Shaping a nanobody for a PqqD family chaperone

How can a protein grip a surface that is greasy in one place and polar right beside it? The target, a PqqD family peptide modification chaperone from Clostridiaceae, offers hydrophobic side chains and a strand's backbone amid charged and amide groups. A binder must cover the former without stranding the latter.

The target sequence, possibly one domain of the protein, is: MIKDTQYILNPDYELRRLQNQLVLTEKNSANTNSELILLNSTGELIIENLLSKKNFKELLTIVSKAFNIQSDLILDDMNSFINNLLSKNIIIKIEK

The starting nanobody is: QVQLVESGGGLVQAGDSLRLSCAASGRISSDDALGWFRQALGKEREFVAVIIWEGSFTYYTDSVKGRFTISRDNAKNTVYLQMNSLKPEDTAVYYCARGVPDAFSVSVSLSTVDYWGQGTQVTVSS

Folding the sequences together gives this model.
Amino acid sequence: MIKDTQYILNPDYELRRLQNQLVLTEKNSANTNSELILLNSTGELIIENLLSKKNFKELLTIVSKAFNIQSDLILDDMNSFINNLLSKNIIIKIEK
Amino acid sequence: QVQLVESGGGLVQAGDSLRLSCAASGRISSDDALGWFRQALGKEREFVAVIIWEGSFTYYTDSVKGRFTISRDNAKNTVYLQMNSLKPEDTAVYYCARGVPDAFSVSVSLSTVDYWGQGTQVTVSS
Repeated sequence: MIKDTQYILNPDYELRRLQNQLVLTEKNSANTNSELILLNSTGELIIENLLSKKNFKELLTIVSKAFNIQSDLILDDMNSFINNLLSKNIIIKIEK
Repeated sequence: QVQLVESGGGLVQAGDSLRLSCAASGRISSDDALGWFRQALGKEREFVAVIIWEGSFTYYTDSVKGRFTISRDNAKNTVYLQMNSLKPEDTAVYYCARGVPDAFSVSVSLSTVDYWGQGTQVTVSS
């Protein structure tokens, strides 16, 4: 059951604040093909909480509580965000 | 539906300046990222610069920092790349690109660009 799958930020990526904008970039990019990801405040909260391992339900609860938004309203967007980051290897799975 | 049309390329000498324009048709949302990539003959297309449409954020690849400036004109639905102190290694086809935001982020990379222009050739002779 993949519901218990935990995620963590890939250690090859770093958060930087540039011009009051939170940015995810690859630490050791030798070329310009690396992902440049600009986070809004919700994305920032998600990534900050992925500095340690979290499963999807924990992340959903964290965001729902922090922004006072019903989980159902953000479920699809969060799922898409997590899957997109996984596909780009920006976050990684931790499985037992 | 957004279409992007680049213009302003040409043949110049090293040290010259050139301004590229990218006219967008259709609606551009405030959080969209618009940017420039370039591709030299025989090389991969590479990131040059990005701007958030209704924000102050800009970001540049290291090789152009201090020489190139990205800007926008909302009334004309246009993004510009001012290229100063041009070098022969800046020779490339320059492409305008749009990164589409999701609920939490916007990404600008070769894999996430949804809209490309046709490109405009910039040639810098020594």

Numbering runs sequentially along each chain, without an antibody scheme. None of these binders has been made or assayed, so all structures and outcomes are computed.

In the starting model, the nanobody's CDR3 loop pairs with the target strand around L36 and L38 and reaches the neighboring helices, while CDR2 covers target L18 to V23. Every replacement is in the nanobody, and each mutant is compared with the parent sequence, the best design up to that point.

What does S105Y do in CDR3? Predicted affinity stays about the same. The serine rests on target L39, and the tyrosine also reaches I37 and F81. Covering more hydrophobic surface brings no evident gain here, and the parent sequence is unchanged.

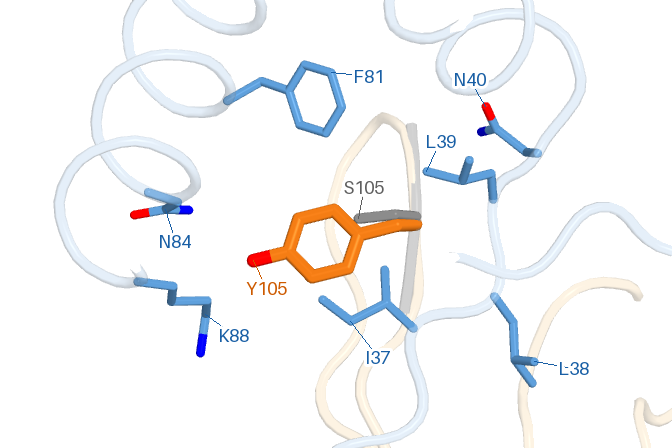
S105Y near target I37, L39 and F81, with the old side chain gray, the new one orange and target residues blue. Only one of the repeated predictions is pictured each time, with dashes for its possible hydrogen bonds; the text goes by what most predictions agree on, which may be fewer bonds.

How do Y59L in CDR2 and F104L in CDR3 fare together? The mutant is predicted to bind more weakly and is dropped. In the parent, Y59 hydrogen-bonds to target R16 and touches L18 and L36, while F104 nestles among target T42, G43, I46, D77, M78 and F81. Leucine may fill such spaces less well than a ring, but the mutant cannot be placed reliably and the two effects cannot be separated.

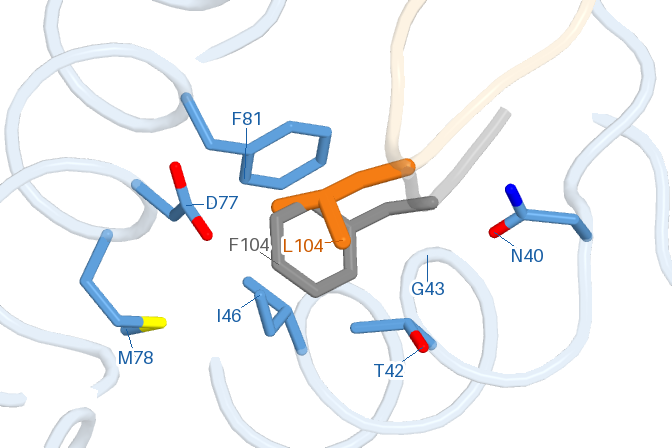
F104L among target T42, I46, M78 and F81.

What about D102I with F104V, both in CDR3? Predicted affinity falls, with no dependable binding geometry, so neither is kept. D102 only grazes target F81, whereas F104 sits deep among the helices. A short valine probably leaves that pocket partly empty, though removing the aspartate could also matter.

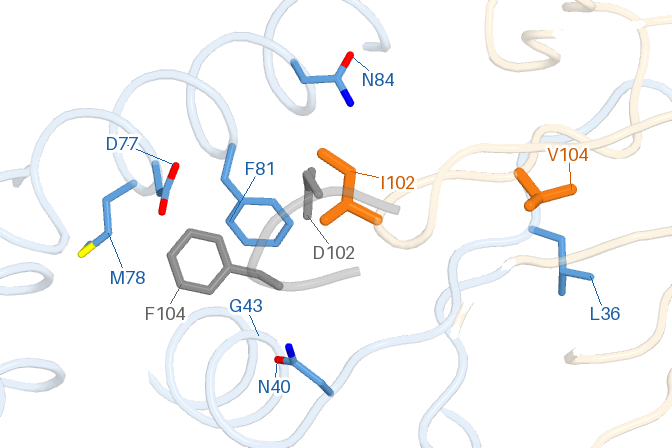
F104V and D102I laid onto the earlier design's pose, near target D77, M78 and F81.

What happens with Y59T? Binding is predicted to be essentially unchanged, and the parent sequence stays. Threonine still touches target L36 but gives up L18 and the hydrogen bond to R16. Those contacts appear dispensable, which casts suspicion on F104L in the earlier pair.

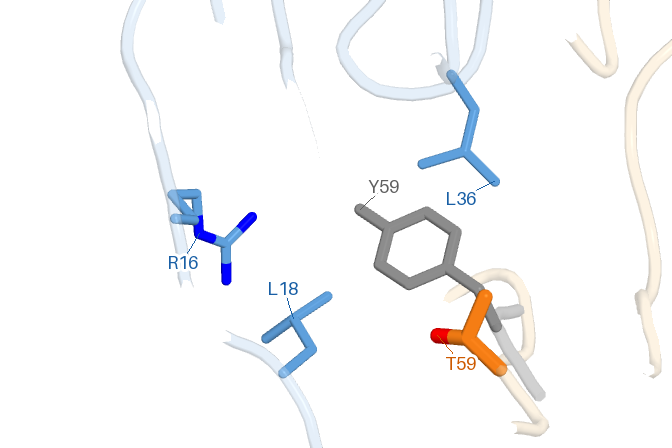
Y59T beside target R16, L18 and L36.

How does CDR3 respond to V106F? This replacement is predicted to impair binding and is discarded. V106 pairs backbone to backbone with target L38 and lies against its side chain, while the mutant finds no convincing position. Valine's compact, branched shape suits a strand, and a phenyl ring plausibly crowds the pairing.

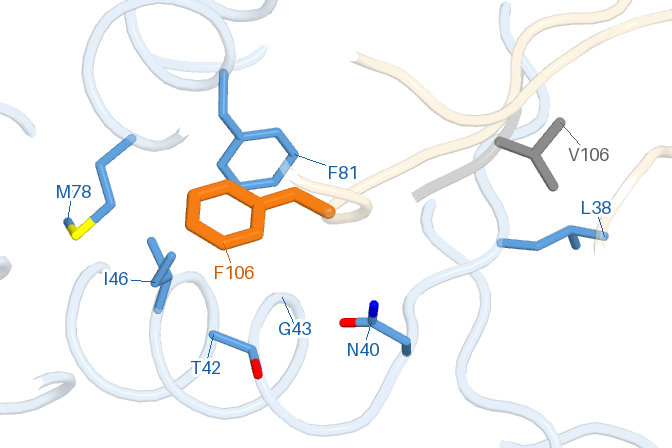
V106F laid onto the earlier design's pose, near target L38 and N40.

And L110V, further along CDR3? Predicted affinity rises, making this mutant the parent sequence. The leucine merely brushes target N33, and the valine makes no lasting contact. The contacts do not explain the gain, which might come from the loop's own shape.

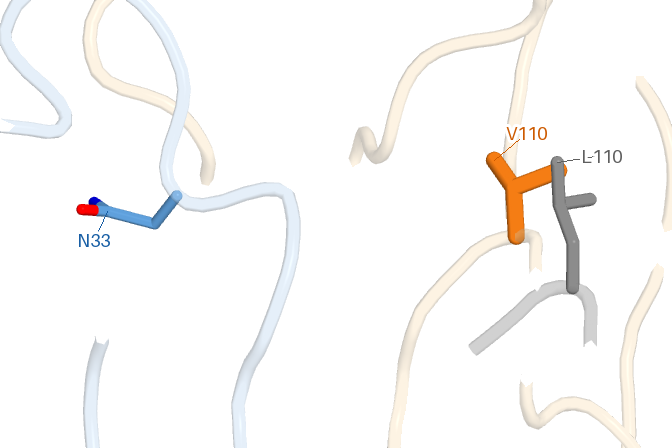
L110V near target N33.

What comes of F104Y? Predicted affinity holds roughly level, so it is not adopted here. Tyrosine keeps the backbone hydrogen bond with target N40 and occupies the same helical pocket as phenylalanine. The site seems to accept the hydroxyl without rewarding it.

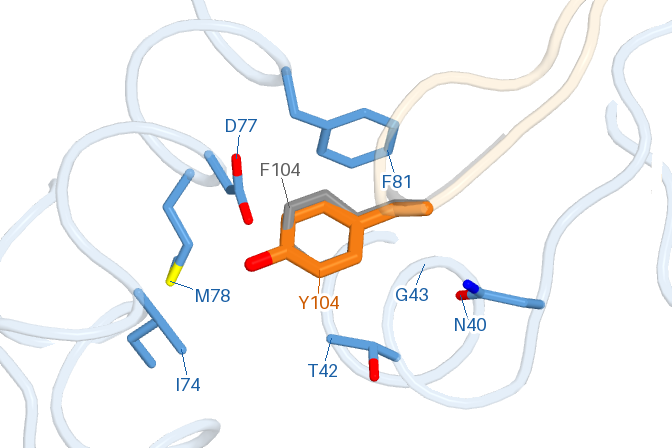
F104Y among target N40, T42, D77, M78 and F81.

How do S105N, S109R and T112S combine in CDR3? The trio is predicted to diminish binding sharply and is set aside. In the parent, these positions touch target L39, E35 and K88 respectively, but the mutant has no trustworthy fit. Arginine might seem a natural partner for E35, yet it may be too bulky here. No single replacement can be blamed.

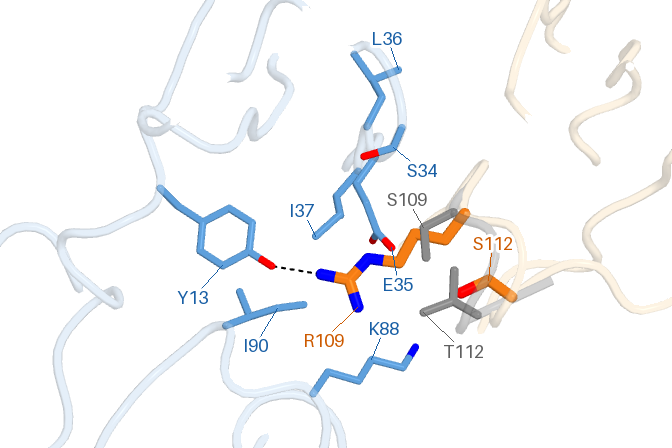
S109R and T112S near target E35, I37 and K88.

What follows from I52K in CDR2 with F104Y and S109A in CDR3? The mutant is predicted to bind more tightly, and all three enter the parent sequence. Like the isoleucine, K52 lies against target L38, but its amine adds a hydrogen bond to Q21. Y104 keeps the pocket and A109 stays against target E35. Nearby, nanobody V50 gains contact with target L36, while V106 loses its side-chain contact with L38. Since F104Y alone is neutral, the gain probably involves K52 or A109.

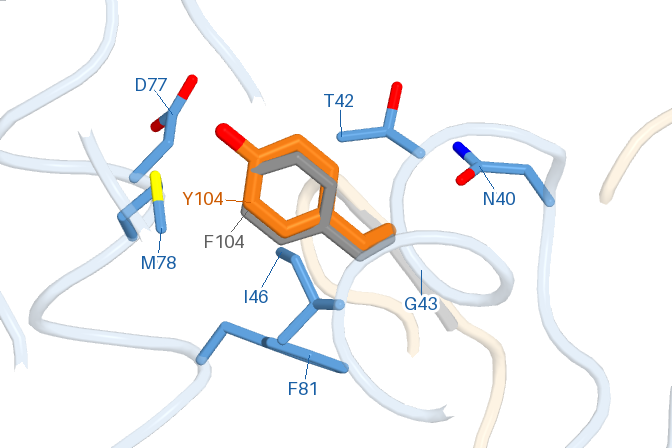
F104Y with target N40, T42, I46, M78 and F81.

What is the effect of A33V in CDR1 plus V106T in CDR3? Together they are predicted to improve binding, and both are carried forward. A33 scarcely reaches target L38, whereas the larger valine presses against it, as nanobody K52 lets go of that leucine. T106 preserves valine's branched shape and the backbone bond with L38. Either replacement could supply the benefit.

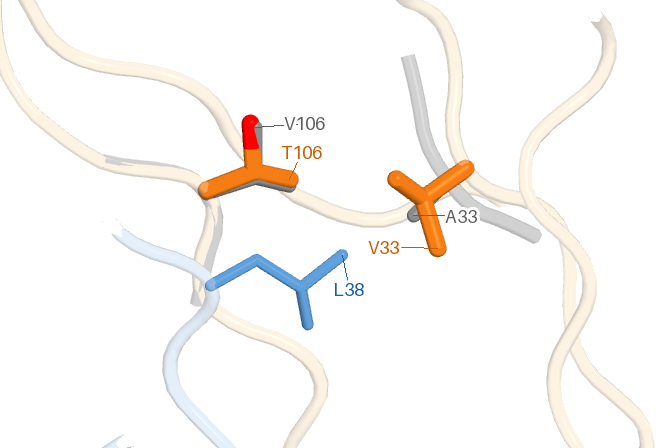
V106T and A33V around target L38.

Where do T106Y and S111F in CDR3 lead? Predicted affinity falls steeply, and the pair is rejected. T106 holds the backbone pairing with target L38 and S111 only skims E35, but the mutant's placement is too uncertain to read. The result echoes V106F, suggesting that a ring fits poorly at 106, although S111F may contribute.

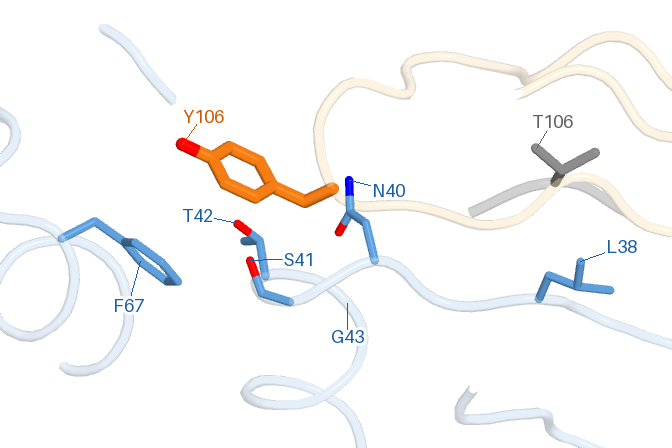
T106Y laid onto the earlier design's pose, near target L38, N40 and T42.

What if T58N in CDR2 accompanies S105Y? This mutant is predicted to bind more weakly, leaving the parent sequence in place. N58 retains the backbone hydrogen bond to target Q19, and Y105 again extends from L39 to I37 and F81. However, nanobody S107 loses a hydrogen bond to target K88. That loss may matter, but S105Y is neutral in an earlier parent, so the responsible replacement is unclear.

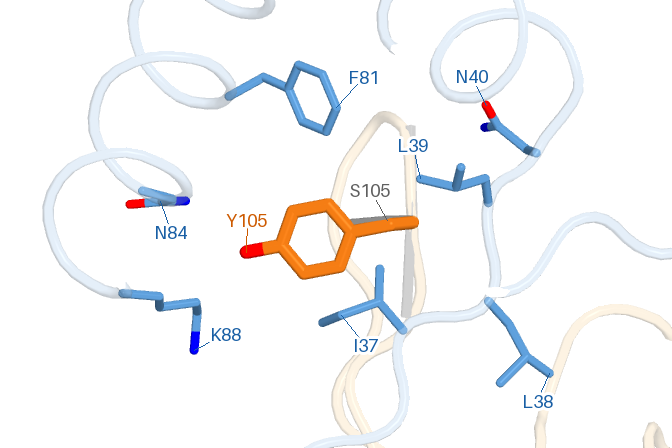
S105Y beside target I37, L39, F81 and K88.

How do F57L in CDR2 and D102L in CDR3 perform? They are predicted to impair binding severely and go no further. F57 spreads across target L18, Q19, Q21, V23 and L38, while D102 lightly touches F81 and N84. No reliable complex emerges. Losing the broad ring is a plausible cause, though both mutants that make position 102 hydrophobic fare poorly.

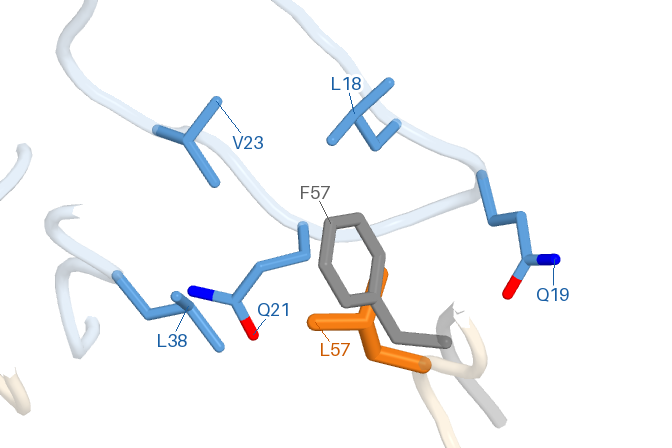
F57L against target L18, Q19, Q21, V23 and L38.

What does D114N do in CDR3? It is predicted to diminish binding and is not retained. Neither aspartate nor asparagine steadily touches the target. Elsewhere, framework E44 gains a hydrogen bond to target N33, and nanobody V33 slips off target L38, so removing the charge seems to act indirectly.

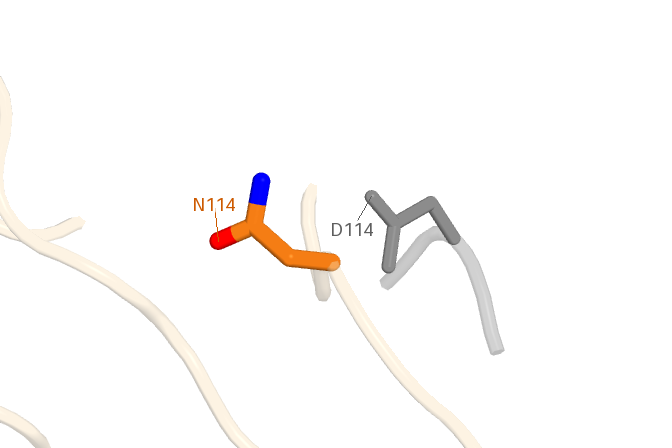
D114N, with no target residue close enough to draw.

What about T58Q in CDR2 with Y104Q in CDR3? Predicted affinity falls a long way, so the parent sequence stands. T58 bonds through its backbone to target Q19 and Y104 fills the helical pocket, but the mutant settles into no credible arrangement. A flexible, polar glutamine is probably a poor substitute for a ring against target I46, M78 and F81, though T58Q is not tested alone.

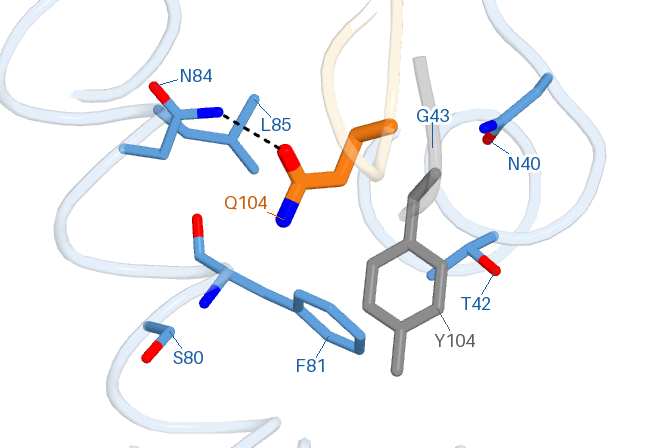
Y104Q near target N40, T42, G43 and F81.

And when G99F joins D114N in CDR3? The pair is predicted to boost binding, and both are kept. Neither position steadily contacts the target, before or after. Nanobody F57 gains contact with target L36, T58 adds a hydrogen bond to Q19, and S107 closes on E35, while V33 and S105 part from target L38 and L39 respectively. Because D114N alone is unfavorable in the same parent, G99F makes the difference, at least alongside N114. Replacing a flexible glycine may steady the loop.

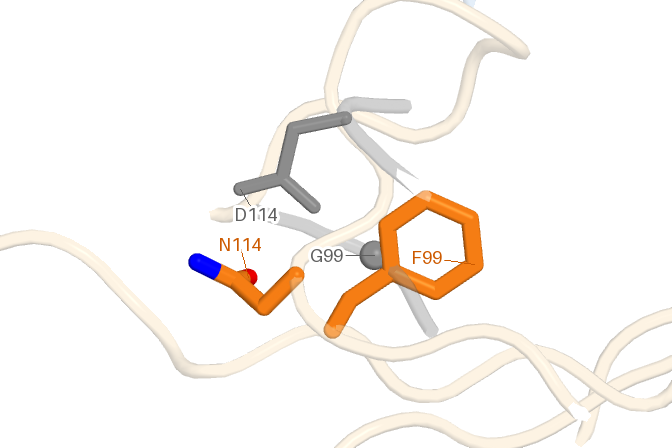
G99F and D114N, with no target residue near enough to show.

This mutant is the best overall and is predicted to bind far more tightly than the start, with a confidently modelled interface. It carries A33V, I52K, G99F, F104Y, V106T, S109A, L110V and D114N.

Its sequence is: QVQLVESGGGLVQAGDSLRLSCAASGRISSDDVLGWFRQALGKEREFVAVIKWEGSFTYYTDSVKGRFTISRDNAKNTVYLQMNSLKPEDTAVYYCARFVPDAYSTSVAVSTVNYWGQGTQVTVSS

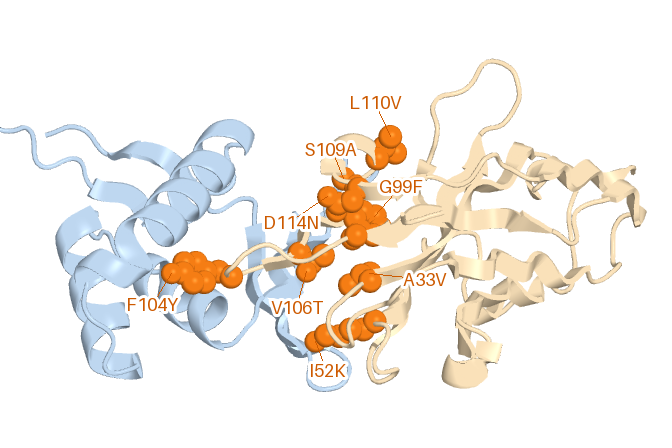
The whole final complex, with the target pale blue, the binder pale orange and side chains that differ from the start as orange spheres.

So what does this target want from a binder? The predictions favor a CDR3 whose backbone pairs with target N40, L38 and L36 through nanobody positions 104, 106 and 108. Position 104 suits phenylalanine or tyrosine, filling the pocket by target I46, M78 and F81, and 106 suits a compact valine or threonine. The best model also uses S107 to hydrogen-bond with target E35 and K88, and keeps 109 small. In CDR2, it spreads F57 over the patch around target L18 and V23, with K52 and T58 meeting target Q21 and Q19.

The predictions disfavor rings at 106 and, less certainly because other replacements accompany them, nonaromatic residues at 57 or 104, hydrophobic ones at 102 and arginine at 109. Extra contact at 105 offers no predicted gain, whereas positions 99 and 110 can help without steadily touching the target.